A proline in a loop of alkylmercury lyase from Mycobacteriales marks the site where this nanobody is modelled to sit, with framework and CDR3 side chains gathered around its ring.

Target sequence: MMNLEILYVPGCPNAAVLDQRLRRAATGQPMELHIAHRVVEDVDRARVTGMAGSPTLLVDGRDPFAIPGQAPSLSCRLYPREDGGLDGAPSVAVLHEALFPLAARS

Starting nanobody: EVQLVESGGGLVQAGGSLRLSCAASGFTVSDYGMGWYRQAPGKQRVVVASIYPVGLTLYPDSVKGRFTISRDNAKNTVYLQMNSLKPEDTAVYYCAKADYGRGFVSHWGQGTQVTVSS

In silico complex, binder last:
């Protein structure tokens, strides 16, 4: 079983997009997903939970899209697309790779 | 013990190219977000390239199209290809490793000097 958390600010339209894409990314996999939605309304809660912009995905408590210099934030989070543009949530293909990486280590 | 060792810095004329290398040990580079930062004299250290664990890359506008971050997982090494160099690119360049699942820098390299003459 994989525990997923979607952290988001009130009114974030991309939280539902992320949820839908996560479910599509897991389609056909033998793994059971548990997806929780957590509303984050202030910077102190963003710091404690690890929300680095809305929405943030945690996979078993860790952000698979962490990069150096990322800070807790209530702002909209933008994710790079494969074509070089930006999106409000990772693509289904990118989410699939993040949930089911070929490398065994972390 | 985690170590990051940069190399490839030096003096180059404006318009030239350099490739920086960051040899990593003590962890697998593809498991973490990695990045290159630079620090000019009297300035704050700023990110100039990032690579996600999934392999996608991100650049600030000031270097986009000129700098390319990449990695060679077999050599456990991260690269920064810098093309069309300008005097304002003069800085110490640092390799950075994010903490697992978090965006703060857990480890820095020692830095390598890049000097771009006009």
């Amino acid at each position: 079983m994989m525990n997923l958390e979607i952290l988001y600010v009130p009114g974030c339209p991309n939280a539902a997009v992320l949820d839908q894409r996560l479910r599509r990314a897991a389609t056909g996999q033998p793994m059971e997903l548990h997806i929780a939605h957590r509303v984050v309304e202030d910077v102190d809660r963003a710091r404690v939970t690890g929300m680095a912009g809305s929405p943030t995905l945690l996979v078993d408590g860790r952000d698979p899209f962490a990069i150096p210099g990322q800070a807790p934030s209530l702002s909209c989070r933008l994710y790079p697309r494969e074509d070089g543009g930006l999106d409000g949530a990772p693509s289904v293909a990118v989410l699939h790779e993040a949930l089911f990486p070929l490398a065994a280590r972390s | 013990e985690v170590q990051l060792v940069e190399s490839g810095g030096g003096l180059v004329q404006a318009g030239g190219s350099l490739r920086l290398s960051c040899a990593a040990s003590g962890f697998t580079v593809s498991d973490y977000g990695m990045g290159w930062y630079r620090q000019a004299p009297g300035k704050q250290r700023v990110v100039v390239a990032s690579i996600y664990p999934v392999g996608l890359t991100l650049y600030p506008d000031s270097v986009k199209g000129r700098f390319t971050i990449s990695r060679d997982n077999a050599k456990n090494t991260v690269y920064l290809q810098m093309n069309s160099l300008k005097p304002e690119d003069t800085a110490v360049y640092y390799c950075a490793k994010a903490d697992y699942g978090r965006g703060f820098v857990s480890h820095w390299g020692q830095g390598t000097q890049v000097t771009v003459s006009s």

Every structure and change in binding here is computed, not measured. Numbering runs sequentially along each chain, without an antibody scheme. The proline is target Pro68. Mutations are always in the binder and are made on the baseline, the best design so far.

What affinity change is expected from D31T+V105E, where CDR1 Asp31 grazes target Arg105 and CDR3 Val105 rests on target Pro68? None to speak of, so the baseline stays. Neither new residue makes a lasting contact. Binder Ala98 and Phe104 gain packing while binder Gly101 and Gly103 lose backbone hydrogen bonds, perhaps an even trade.

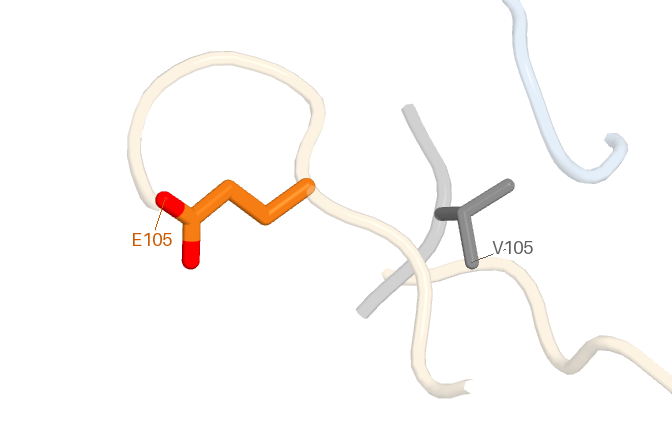
V105E is shown with the old side chain gray and the new orange; target residues, blue elsewhere, are too distant to appear. In every panel, a dashed line is a polar contact in that particular model; the text counts only contacts that most of the models share.

Should we expect M34Y+R102W to change binding, given that CDR1 Met34 brushes target Pro68 and CDR3 Arg102 lies near like-charged target Arg62? Yes, much for the worse. No reliable pose emerges, possibly because the aromatic rings are hard to accommodate.

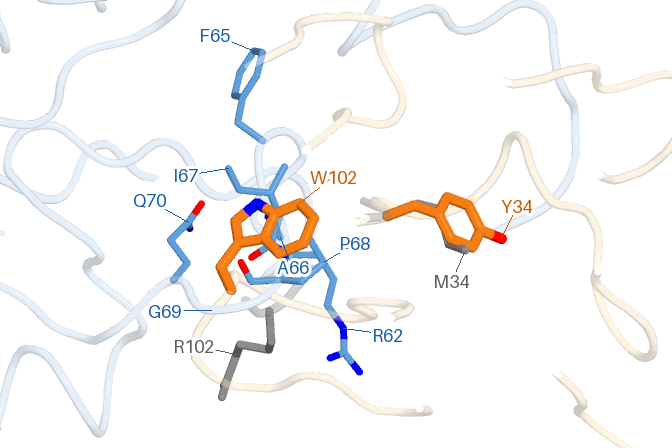
M34Y+R102W appears with target Arg62 and Phe65 through Gln70.

Does F27Y+P53Y destabilize the association, when CDR1 Phe27 has no lasting contact and CDR2 Pro53 skims target Pro64 and Ala66? Yes, the predicted association is far less stable. The binder cannot be placed confidently, leaving the cause unclear.

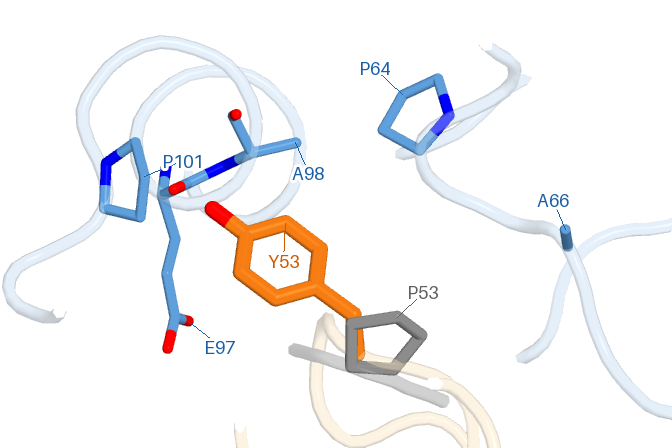
P53Y appears with target Pro64, Ala66, Glu97 and Ala98.

Does V105K, replacing the valine against target Pro68, raise, lower or preserve binding? It raises predicted binding and becomes the baseline. Lys105 has no steady partner, but binder Ala98 gains target Ala66 and binder Phe104 gains target Arg47 and Gly50, while some backbone hydrogen bonds disappear. The glutamate variant gains the same packing without improving, so charge may matter; the contacts do not settle it.

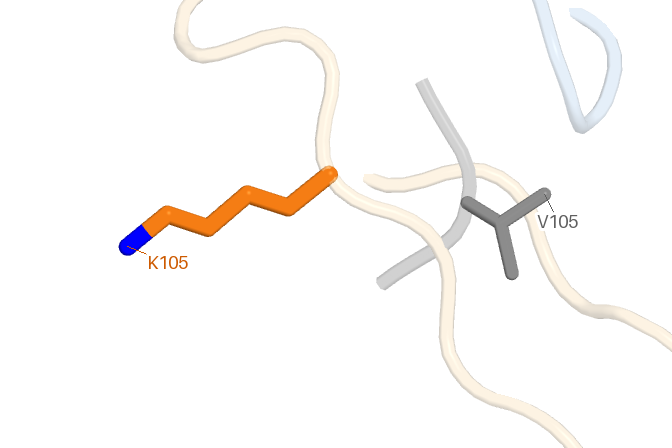
V105K is shown with no target residue near enough to draw.

How does G33F affect binding strength, where CDR1 Gly33 lightly meets target Ala66, Ile67 and Pro68? Predicted strength falls sharply. The binder takes a different pose, with Phe33 against target Pro80, suggesting that the original arrangement has no room for a ring.

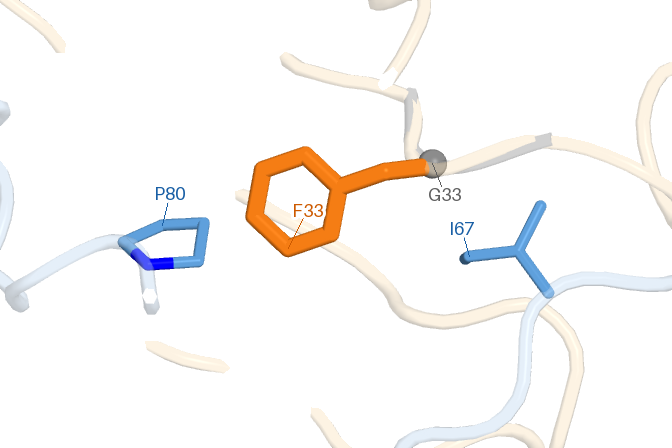
G33F appears with target Ile67 and Pro80.

What affinity change is expected from Y32F+F104Y, where CDR1 Tyr32 grazes target Arg62 and CDR3 Phe104 nestles among target Arg47, Gly50 through Ala52, and Gln70 through Pro72? A decrease. Phe32 settles against target Arg62, but Tyr104 has no lasting contact. Its hydroxyl may be costly to bury there.

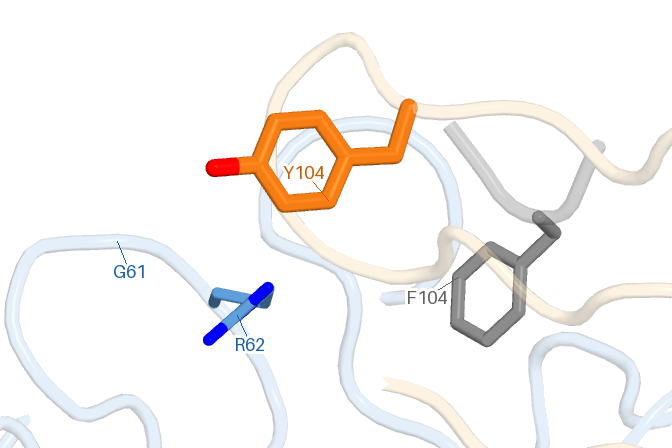
F104Y appears with target Gly61 and Arg62.

Should we expect A98L+F104I to change binding, when CDR3 Ala98 lies against target Ala66 through Pro68 and binder Phe104 occupies that same niche? Yes, greatly for the worse. No dependable pose is found. Leucine may crowd the loop, or isoleucine may substitute poorly for a flat ring.

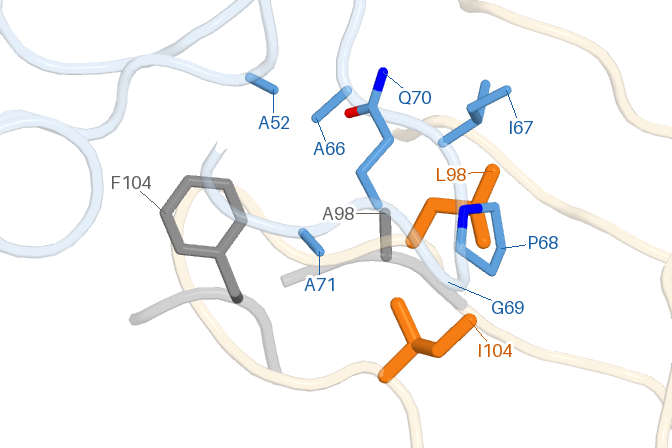
A98L+F104I appears with target Ala52 and Ala66 through Ala71.

Does G33D+T57A destabilize the association, with binder Gly33 beside the target's Pro68 loop and CDR2 Thr57 just reaching target Pro80? Yes, predicted stability drops steeply, and the pose is uncertain. Together with G33F, this suggests that position 33 has little space, though T57A may contribute.

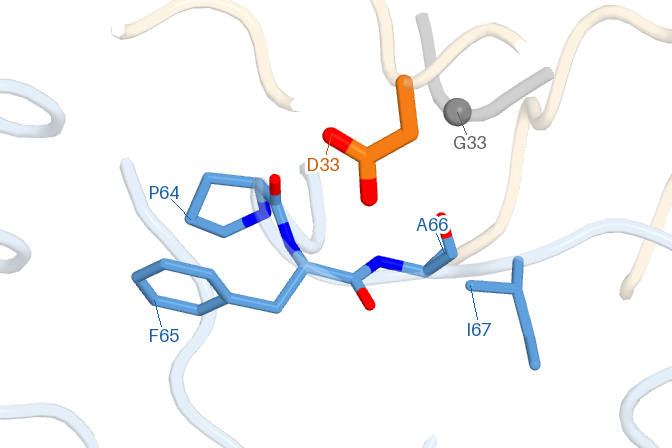
G33D appears with target Pro64 through Ile67.

Does G101P+R102N raise, lower or preserve binding, given that in the baseline CDR3 Gly101 brushes target Asp63 and binder Arg102 forms a salt bridge with target Glu5? It raises predicted binding greatly, and both mutations are kept. Binder Pro101 leans on target Arg62 and makes a backbone hydrogen bond with target Asp63. Asn102 meets target Gly50 and forms a backbone hydrogen bond with target Gln70. Proline may stiffen CDR3 in a useful shape, but neither mutation can be credited alone.

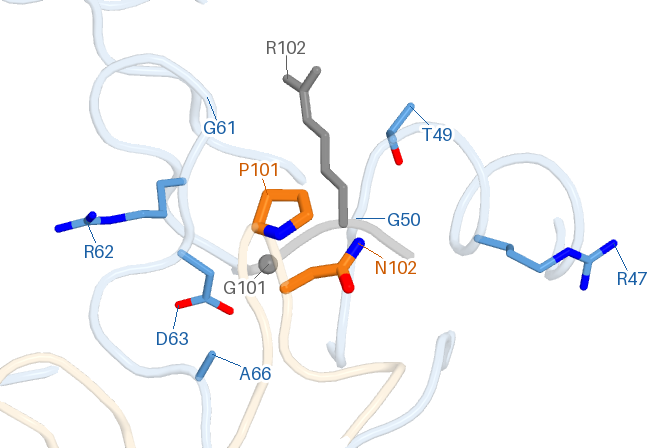
G101P+R102N appears with target Gly50, Arg62 and Asp63.

How does Y52K+F104Y affect binding strength, where CDR2 Tyr52 covers target Phe65, Ile67 and Pro80, and binder Phe104 fills its niche? Predicted strength decreases sharply, with no trustworthy pose. Lysine probably suits that nonpolar patch poorly, although F104Y is also suspect.

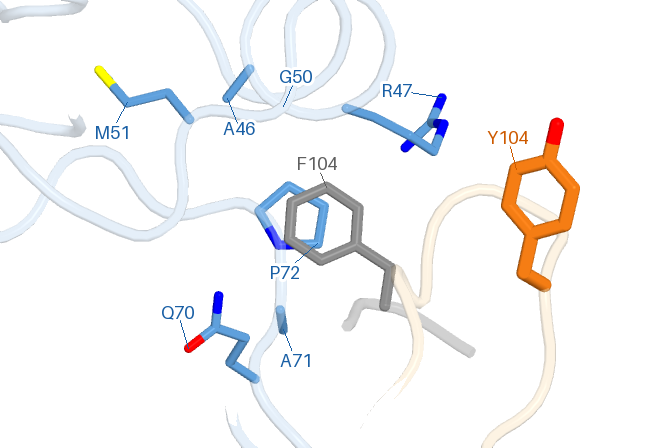
F104Y appears with target Arg47, Gly50 and Pro72.

What affinity change is expected from P53I+Y100D, where binder Pro53 skims target Pro64 and Ala66, and CDR3 Tyr100 rests on target Arg62? An increase, making this the baseline. Ile53 presses against target Pro64. Asp100 keeps the contact with target Arg62 and adds a salt bridge, while binder Asp31 gains a backbone hydrogen bond to that arginine. Charge pairing and nonpolar packing may both help.

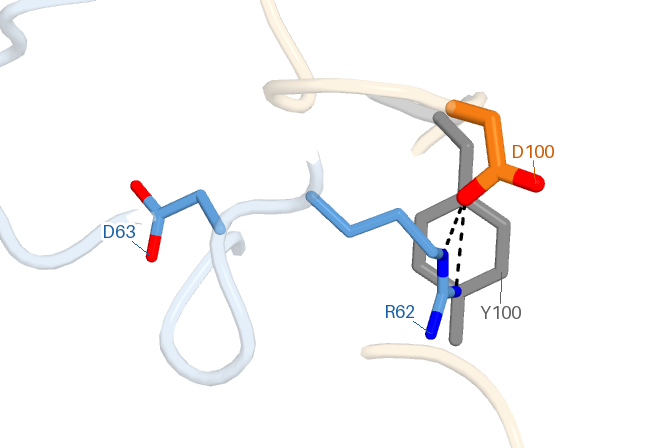
Y100D appears with target Arg62 and Asp63.

Should we expect L56N+F104Y to change binding, when CDR2 Leu56 contacts target Pro80, Arg81, Glu82 and Val94, and binder Phe104 holds its niche? Yes, much for the worse. The placement is unreliable, plausibly because both nonpolar anchors become more polar.

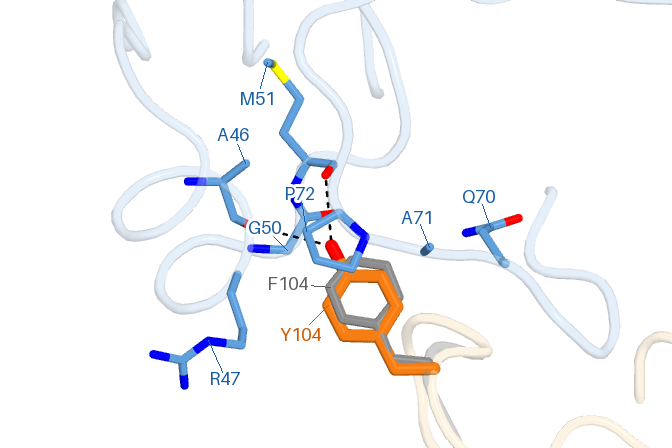
F104Y appears with target Ala46, Arg47 and Gln70 through Pro72.

Does G35R+L56Q destabilize the association, where CDR1 Gly35 grazes target Pro68 and binder Leu56 covers the target's Pro80 patch? Yes, the modelled association is far less stable, with no convincing pose. Arginine may crowd the interface, and glutamine may sacrifice leucine's packing.

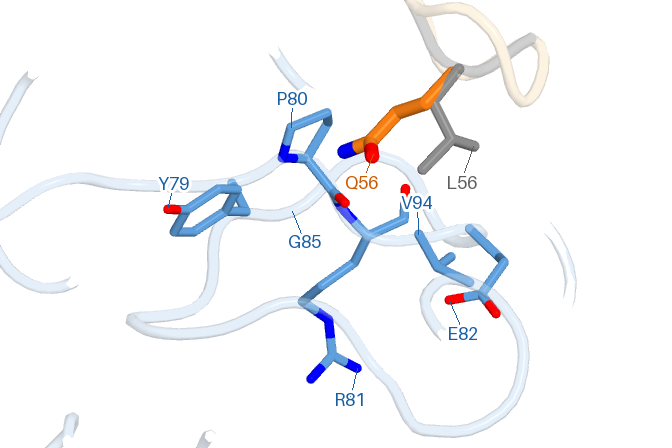
L56Q appears with target Pro80, Arg81, Glu82 and Val94.

Does G103F+F104S raise, lower or preserve binding, with CDR3 Gly103 skirting target Ala66, Ile67, Gly69 and Gln70, and binder Phe104 in its niche? It lowers predicted binding. Phe103 takes over the niche and Ser104 has no steady partner, while binder Pro101 and Asn102 lose their backbone hydrogen bonds. Shifting the ring apparently distorts CDR3.

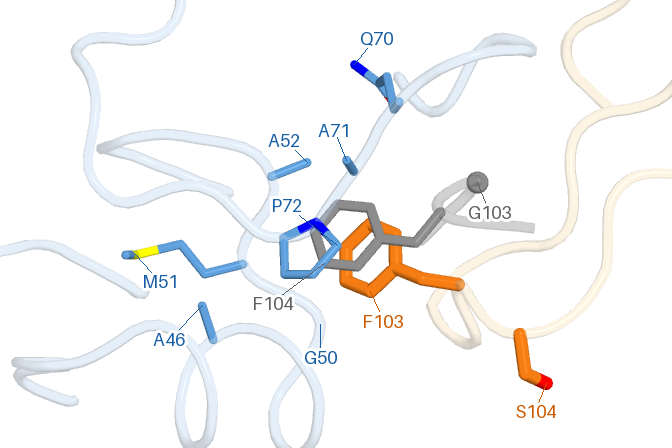
G103F+F104S appears with target Gly50 through Ala52 and Gln70 through Pro72.

How does D100Y+N102P affect binding strength, when binder Asp100 pairs with target Arg62 and binder Asn102 engages target Gly50 and Gln70? Predicted strength decreases. Tyr100 lies against target Asp63 and Ala66, and Pro102 only brushes target Arg47 and Val48. Losing the salt bridge and the hydrogen bonds to target Asp63 and Gln70 is the likely cost.

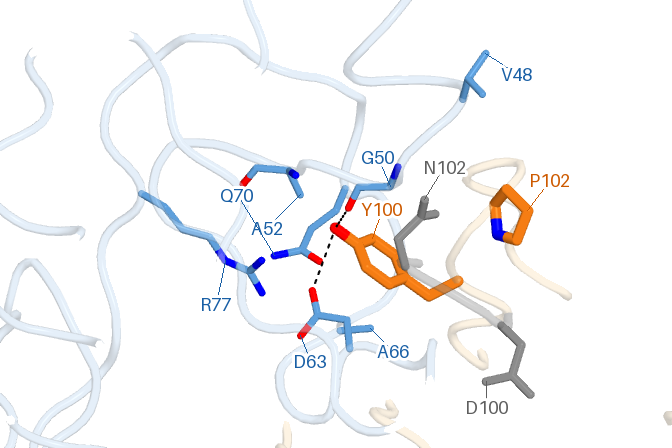
D100Y+N102P appears with target Val48, Asp63 and Ala66.

What affinity change is expected from G103A, at the glycine skirting the target's Pro68 loop? A decrease. Ala103 makes no lasting contact, and binder Pro101 and Asn102 again lose their hydrogen bonds. Glycine probably allows a backbone shape that both alanine and phenylalanine disfavor.

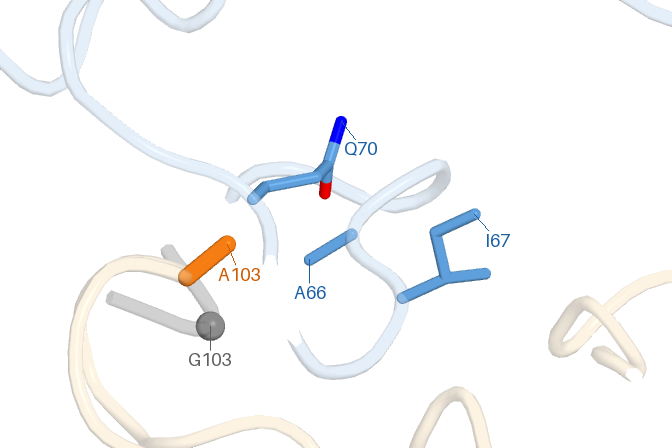
G103A appears with target Ala66, Ile67 and Gln70.

Should we expect L56I to change binding, given leucine's reach across target Pro80 through Glu82 and Val94? Yes, for the worse. Ile56 keeps only target Pro80, and framework Tyr37 loses its hydrogen bond to target Gly69. Isoleucine is similarly nonpolar but branches nearer the backbone, so shape seems to matter too.

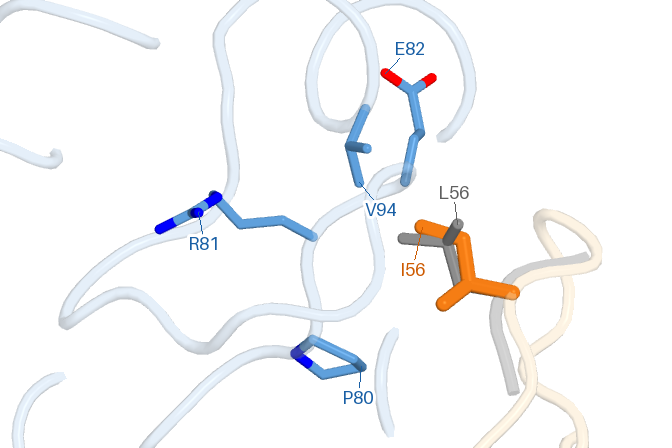
L56I appears with target Pro80, Arg81, Glu82 and Val94.

Does N102Q destabilize the association, where the asparagine engages target Gly50 and Gln70? Yes, predicted stability falls. Gln102 meets target Thr49 instead, and packing on target Arg62 passes from binder Asp100 to binder Tyr32 and Pro101. The longer amide side chain may push CDR3 out of place.

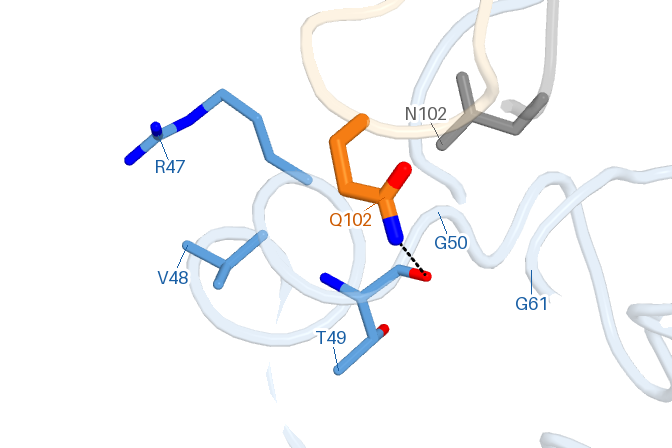
N102Q appears with target Arg47 through Gly50.

The best design carries P53I+Y100D+G101P+R102N+V105K and is predicted to bind far better than the start, with a confidently modelled interface.

Final sequence: EVQLVESGGGLVQAGGSLRLSCAASGFTVSDYGMGWYRQAPGKQRVVVASIYIVGLTLYPDSVKGRFTISRDNAKNTVYLQMNSLKPEDTAVYYCAKADDPNGFKSHWGQGTQVTVSS

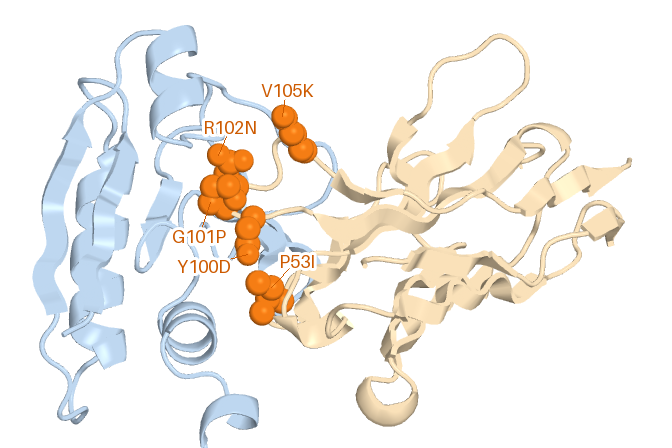
The final complex shows the target in pale blue, the binder in pale orange and the mutated side chains as orange spheres.

The predictions favor a binder that fits closely around target Ile67 and Pro68. Binder Tyr37 hydrogen-bonds to that loop's backbone, while small binder residues Ser50, Ala96 and Ala98 lie against it. Nonpolar packing comes from binder Tyr52, Ile53, Val54 and Leu56 in CDR2, and from the Phe104 ring between target Gly50 and Pro72.

In CDR3, they favor Asp100 opposite target Arg62, Pro101 and Asn102 for backbone hydrogen bonds, and glycine at 103. Lysine is preferred at 105, despite having no steady contact. They argue against side chains at binder positions 33 and 103, a differently branched residue at 56 and a longer amide at 102. On the weaker evidence of paired mutations, they also discourage bulk at 35 and 98, lysine at 52, polar residues at 56 and replacing Phe104.